Designing a minibinder against ribonuclease H

The target was ribonuclease H from Pseudomonadaceae, an enzyme that cuts the RNA strand of RNA–DNA hybrids. Its site combined a helical stretch with neighbouring strands and loops.

Target sequence: MNAYTIYTDGACHNNGKPNARAGWGAVLTNPQGDTLEIAGPVPEGQPQTNGRAELMAVVEALERCTQAAPITLNTDSAYIAKAFQSWLAIWKAKGWRKADKKPPEHVDLWQRIDQLLQGKEVTAYWVKAHSGIPRNEQADALATLGAGGNVVKKRCNLQV

Starting binder, 64 residues: DVAARLLRVIRDPEVRRLIRELAREPDEERFDELLERIVDEGFEAQQRARLTEEGVEERRRAAQ

The predicted pose of the binder on its target:
């Protein structure tokens, strides 16, 4: 393999409540076939929402793609997939303003993603959540651990 | 320029035709409506392309 493959997801305990806690998770396979599993909480003081967690998972995964290789990102968020394909280009051209003149939600994370995309070839695909895709379900489980306050960084080499 | 940036990222020929129409749309409201259409059709085109590739791979595996 000569490409990164990434699955990302977010989770949020008690979503919509004052005690909501969000976490992010990602599974990366590097060009050599080695797997990295990562997870963590959305930091205190940041919005504790599923949407923010999903974007943090993308940021954290892209930060670890340090080799010059194409990246395939798989997300169960149609919004993120559409953003990578289209909305990012539109927002950049329009000075980070939507049609209603407001910035996109979580614009700080989108601007960080844009920085991380410089010099990278990234294609984002939508995958259906809870549909039996093992790596997506693994990313979901990691995100749930992150929402519980756990930090995960686990490497698995190509060897079984 | 919105159209130029979109043409660098979108490959589907039919969606690219819509982007070229976008570049010539002078009305702001119609421009925004066409943008939304381009985003949705681009997403659908990408999903179709991926599913086609997966179907070819599945048939190849089944033939083994």
């Amino acid at each position: 393999m000569n490409a990164y493959t990434i699955y990302t997801d977010g989770a949020c305990h008690n979503n919509g409540k004052p005690n909501a806690r969000a976490g992010w998770g990602a599974v990366l396979t590097n060009p050599q076939g080695d797997t990295l599993e990562i997870a963590g909480p959305v930091p205190e003081g940041q919005p504790q929402t599923n949407g923010r967690a999903e974007l943090m998972a993308v940021v954290e995964a892209l930060e670890r793609c340090t080799q010059a290789a194409p990246i395939t990102l798989n997300t169960d968020s149609a919004y993120i997939a559409k953003a990578f394909q289209s909305w990012l280009a539109i927002w950049k051209a329009k000075g980070w303003r939507k049609a209603d003149k407001k910035p996109p939600e979580h614009v700080d994370l989108w601007q960080r993603i844009d920085q991380l995309l410089q010099g990278k070839e990234v294609t984002a695909y939508w995958v259906k959540a809870h549909s039996g895709i093992p790596r997506n379900e693994q990313a979901d489980a990691l995100a749930t651990l992150g929402a519980g306050g756990n930090v995960v960084k686990k490497r698995c080499n190509l060897q079984v | 320029d919105v159209a130029a940036r979109l043409l660098r990222v979108i490959r589907d020929p039919e969606v690219r035709r819509l982007i070229r129409e976008l570049a010539r749309e002078p009305d702001e409201e119609r421009f925004d409506e066409l943008l939304e259409r381009i985003v949705d059709e681009g997403f659908e085109a990408q999903q179709r392309a991926r599913l086609t590739e997966e179907g070819v791979e599945e048939r190849r595996r089944a033939a083994q």

The binder's first helix lay against target residues S86, A89, I90 and A93, and its third ran from target K101 past W87 and K82 to Y125 and W126. Every structure and outcome here was computed, not measured, with effects judged by comparing predicted interfaces. Each design was made from the current lead, initially the starting binder.

As for F31D, in the third helix, the binder ended up with far worse predicted binding, and it could not be placed reliably on the target. F31 had only grazed target K94. Aspartate might have paired with that lysine, but losing the large nonpolar ring may have unsettled the binder's own packing.

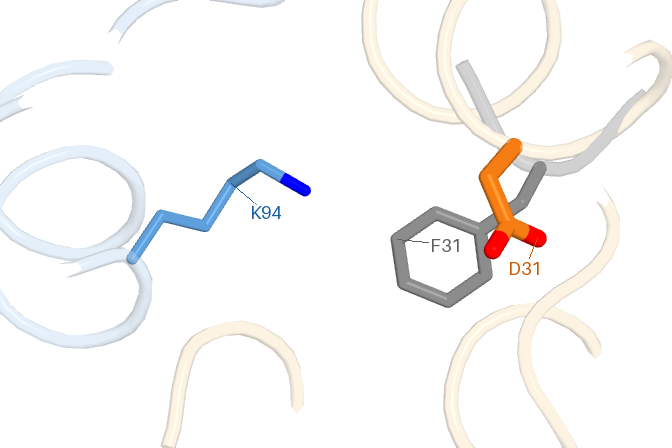
F31D near target K94, overlaid on the earlier pose, with the old side chain gray, the new one orange and target residues blue. In every panel, a dashed line is a polar contact in that particular model; the description keeps to bonds found in a majority of the models.

What E28V did to predicted binding was weaken it greatly, leaving the binding position uncertain. E28, early in the third helix, had formed a salt bridge with target K101. Valine has no charge to offer, so this pairing may have anchored that end of the helix.

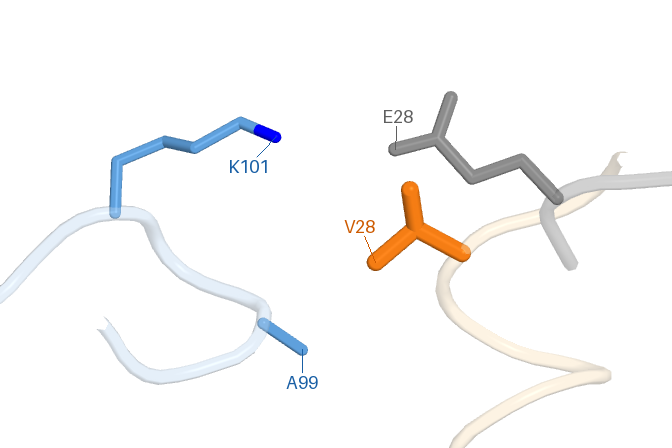
E28V overlaid on the earlier pose, near target A99 and K101.

With L35K in place, the binder was predicted to underperform the current lead by far, with no dependable placement. L35, in the third helix, had rested against target I90. Lysine probably brought a charge to a nonpolar contact where it could not easily be satisfied.

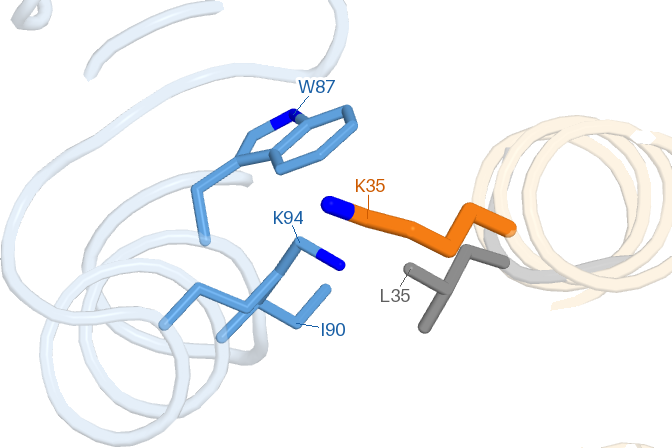
L35K overlaid on the earlier pose, near target W87, I90 and K94.

With F43Q, predicted binding came out far weaker than for the current lead, and no clear arrangement emerged. Midway along the third helix, the F43 ring had nestled among target A78, A81, K82 and W126. A flexible, polar glutamine was presumably a poor substitute on this largely nonpolar patch.

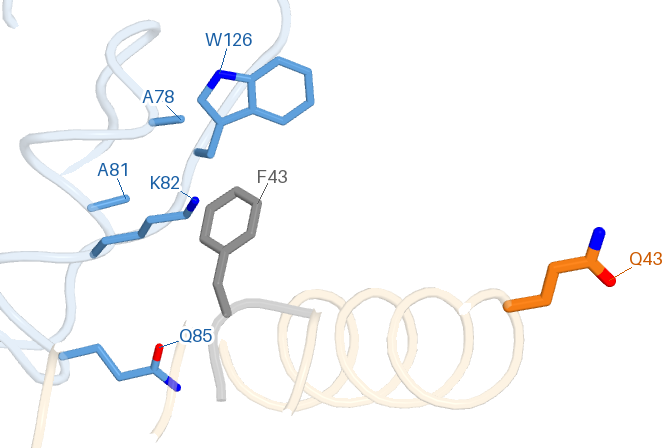
F43Q overlaid on the earlier pose, among target A78, A81, K82 and W126.

As for V39Q, the binder ended up far worse in the prediction, its position unresolved. V39, one turn before F43, had sat against target K82, S86 and W87. Glutamine may have been too long and polar for that space.

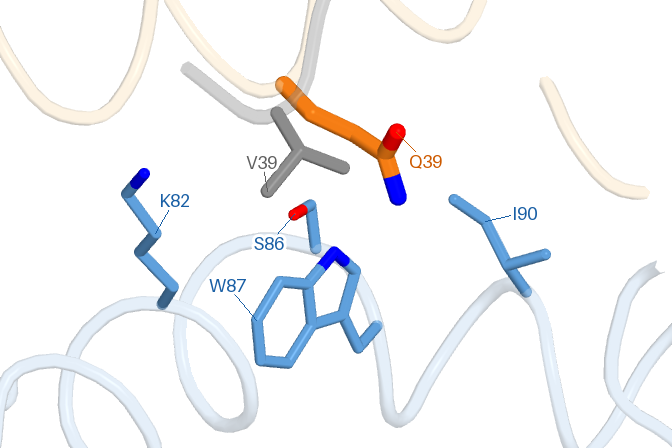
V39Q beside target K82, S86 and W87.

What Q47N did to predicted binding was strengthen it, making this design the current lead. Q47, one turn beyond F43, had lain against target W126 and hydrogen-bonded to its backbone. The shorter asparagine only brushed W126, so the contacts did not explain the gain.

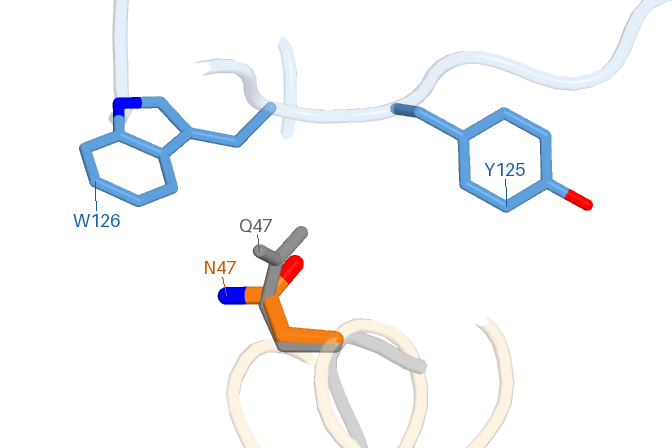
Q47N beside target Y125 and W126.

With N47L in place, the binder was predicted to fall far short of the current lead and could not be positioned with confidence. N47 had made only glancing contact with target W126. Leucine has a similar shape but cannot hydrogen-bond, which suggested that polarity mattered near the target's backbone here.

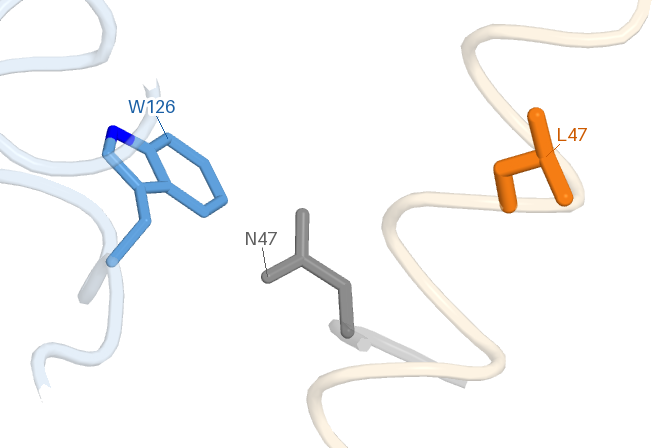
N47L overlaid on the earlier pose, near target W126.

With Q46T, predicted binding came out stronger than for the current lead, and the mutation was carried forward alongside Q47N. In the third helix, Q46 had touched target Q85 and Y125, with hydrogen bonds to Q85 and the backbone of A124. Threonine dropped the bonds but kept the packing. Perhaps a compact side chain fitted more easily there.

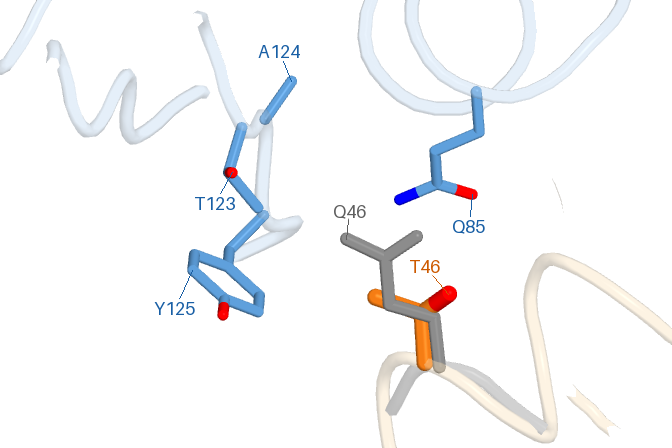
Q46T beside target Q85, A124 and Y125.

As for R50P, the binder ended up with worse predicted binding. R50, farther along the third helix, had hydrogen-bonded to target N74 and lain against Y125, whereas proline kept no stable contact. The binder shifted, its N47 bonding to the backbone of target W126 and its R59 reaching Y125. These gains evidently did not offset the loss, and proline may also have distorted the helix.

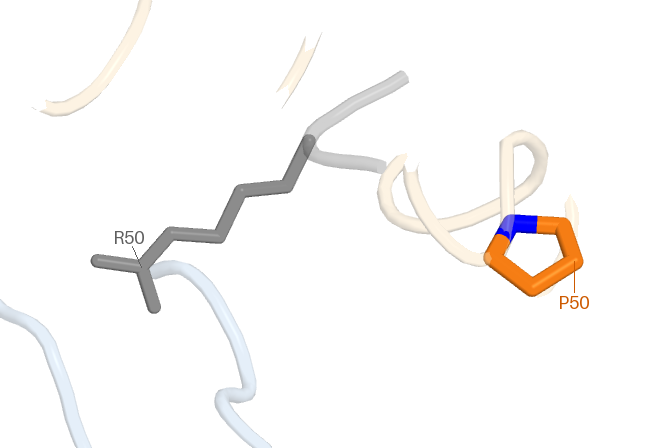
R50P, with the old binder overlaid on the new pose and no target residue near enough to draw.

What V39A did to predicted binding was weaken it sharply. Valine had touched target K82, S86 and W87, but alanine reached only W87. In this binder, the smaller side chain seemed to leave the space underfilled.

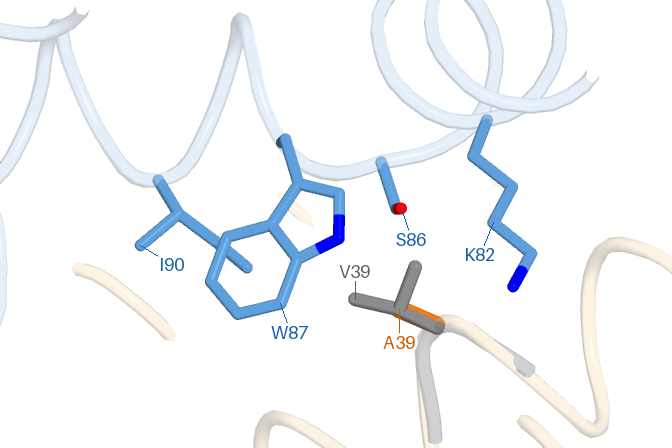
V39A beside target K82, S86 and W87.

With T46F in place, the binder was predicted to underperform the current lead badly, and its placement became unreliable. Threonine had fitted against target Q85 and Y125. An aromatic ring can stack on tyrosine, but there was probably too little room for one here.

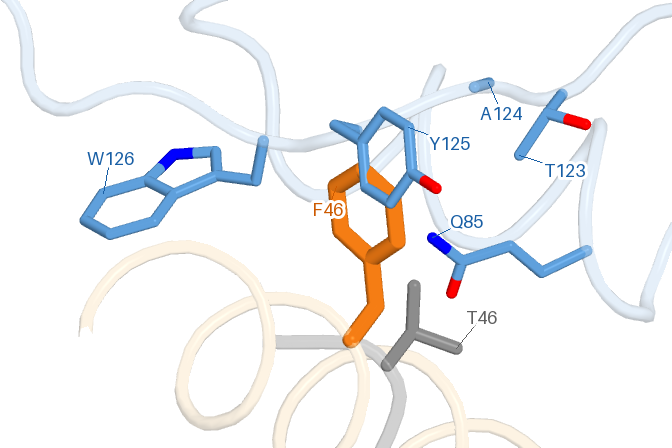
T46F overlaid on the earlier pose, near target Q85 and Y125.

With F43M, predicted binding came out far weaker than for the current lead, without a trustworthy arrangement. Methionine kept the position nonpolar, so the fit against target A78, A81, K82 and W126 seemed to depend on phenylalanine's flat, rigid shape as well.

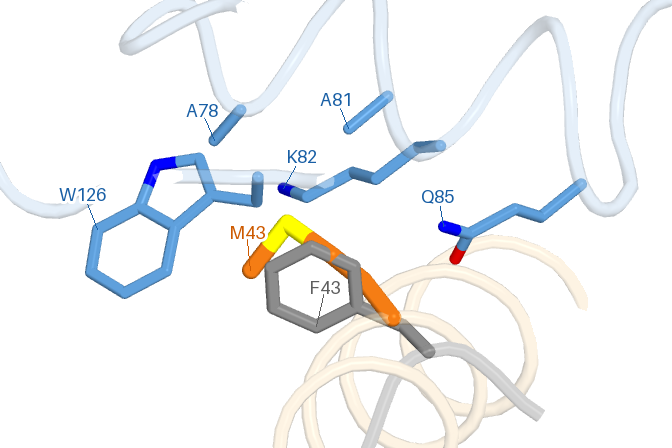
F43M among target A78, A81, K82 and W126.

As for T46M, the binder ended up far worse in the prediction and found no definite position. Methionine is slimmer than phenylalanine but still much longer than threonine. The result supported the inference that the space by target Q85 and Y125 suited a short side chain, perhaps also a polar one.

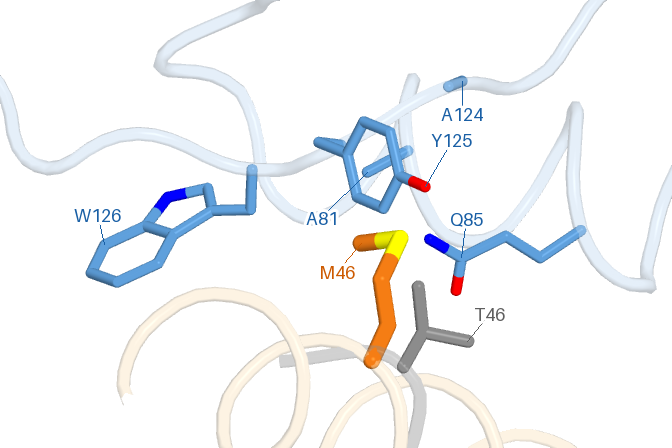
T46M overlaid on the earlier pose, near target Q85 and Y125.

What F43L did to predicted binding was weaken it severely, again leaving the placement in doubt. Leucine is hydrophobic and suits helices, but its branched tip probably could not span target A78, A81, K82 and W126 as the ring had.

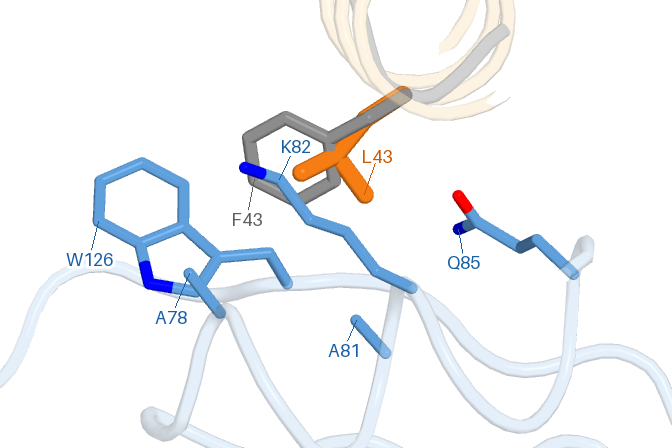
F43L overlaid on the earlier pose, among target A78, A81, K82 and W126.

With L7P in place, the binder was predicted to underperform the current lead. L7, in the first helix, had made no lasting contact with the target, while proline touched target Q85 and S86. However, binder R5 lost its contact with target A89 and binder L6 its contact with S86. R5 also left the like charge of target K92, to no net benefit. Proline lacks the backbone NH a helix relies on, and probably disturbed its neighbours.

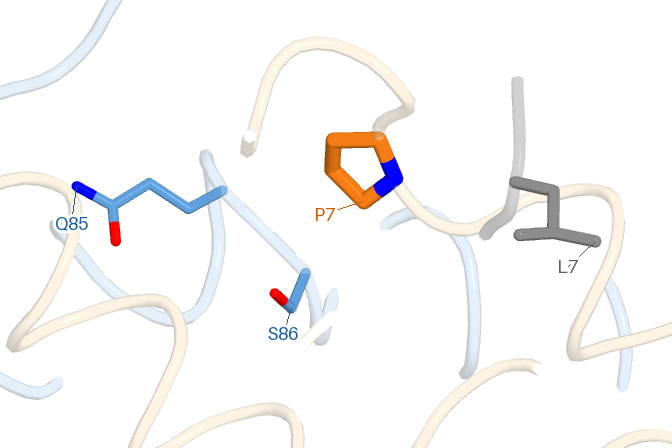
L7P near target Q85 and S86, with the old binder overlaid on the new pose.

With L35A, predicted binding came out stronger than for the current lead, and this mutation was kept too. Alanine still touched target I90, as leucine had, but the first helix rearranged its contacts. Binder V2 and L6 gained target A89, and binder V9 gained Q85, while V2, R5 and L6 left target K94, A93 and I90, respectively. Removing bulk may have let that helix settle more favorably.

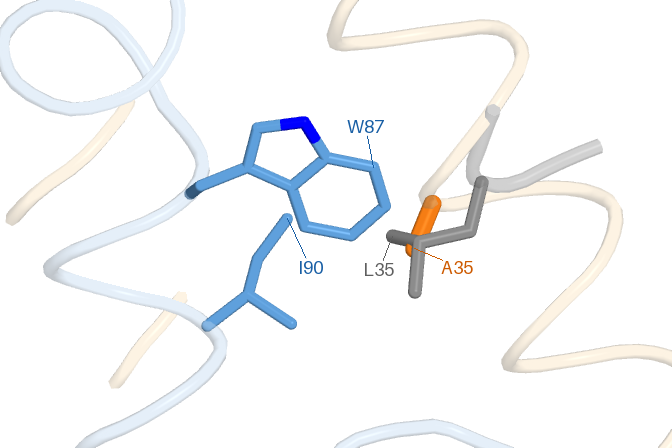
L35A beside target W87 and I90.

As for V39A, now made on the lead carrying L35A, the binder ended up with about the same predicted binding, and the lead was unchanged. Alanine again kept target W87 and lost K82 and S86. This time binder A35 also reached W87, and binder R5 formed a salt bridge with target D114, which may have compensated. The cost of the same mutation thus depended on its neighbours.

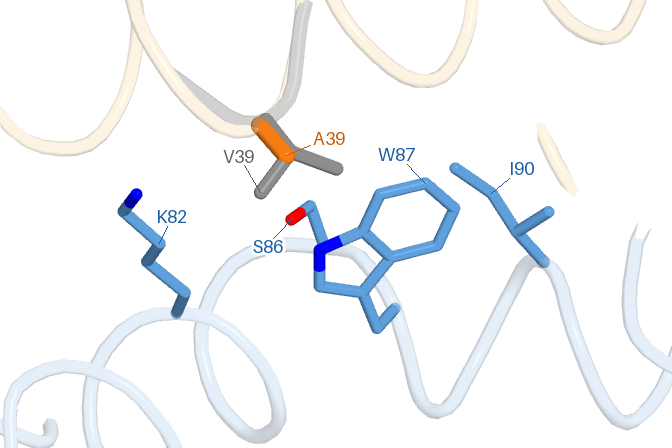
V39A in the binder carrying L35A, beside target K82, S86 and W87.

What R50I did to predicted binding was weaken it greatly. Isoleucine still lay against target Y125, and binder N47 gained contact with W126, but the hydrogen bond to target N74 was gone. Proline had lost it too, suggesting that arginine's reach and polar tip both mattered.

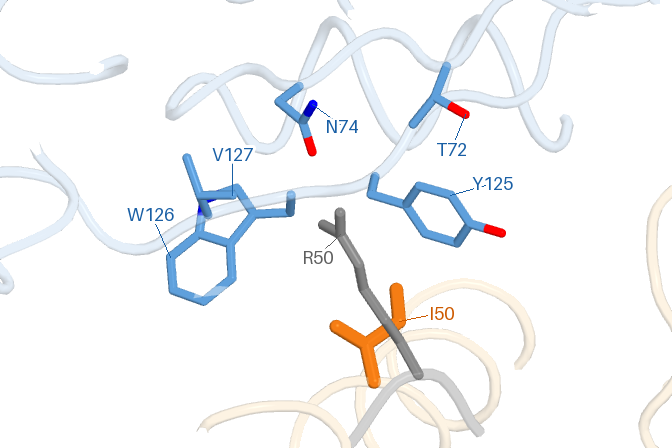
R50I near target N74, Y125 and W126.

With F43Y in place, the binder was predicted to underperform the current lead by far. Tyrosine touched target A78, A81, K82 and W126 just as phenylalanine had, so the contacts did not account for the drop. Its added hydroxyl may have been crowded or left without a partner.

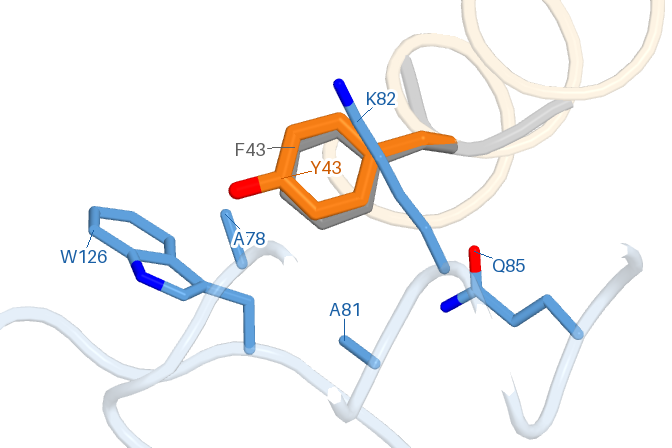
F43Y among target A78, A81, K82 and W126.

The best design overall carried L35A+Q46T+Q47N, each of which shortened a side chain in the third helix. It was predicted to bind far better than the starting binder, with a confidently modelled interface.

Final binder: DVAARLLRVIRDPEVRRLIRELAREPDEERFDELAERIVDEGFEATNRARLTEEGVEERRRAAQ

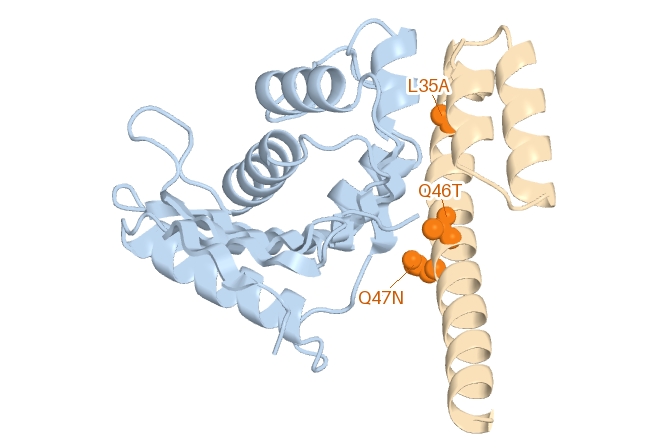
The final complex, with the target pale blue, the binder pale orange and side chains that differ from the start as orange spheres.

The predictions favored an interface carried by the binder's third helix, with phenylalanine at 43 against target A78, A81, K82 and W126. They favored small side chains around it: alanine at 35 against target I90, valine at 39 against W87 (alanine sufficed only alongside A35), threonine at 46 against Q85 and Y125, and asparagine at 47. Toward the ends, they favored binder E28 pairing with target K101, R50 bonding to N74, and the ring of F31 by K94. Binder D32 and D40 formed salt bridges with target K94 and K82, and V2, R5, L6 and V9 added packing, though these positions were never varied.

The predictions argued against every replacement tried for F43, a charge at 31 or 35, glutamine at 39, long nonpolar side chains at 46, nonpolar substitutes at 28, 47 and 50, and proline within the contacting helices.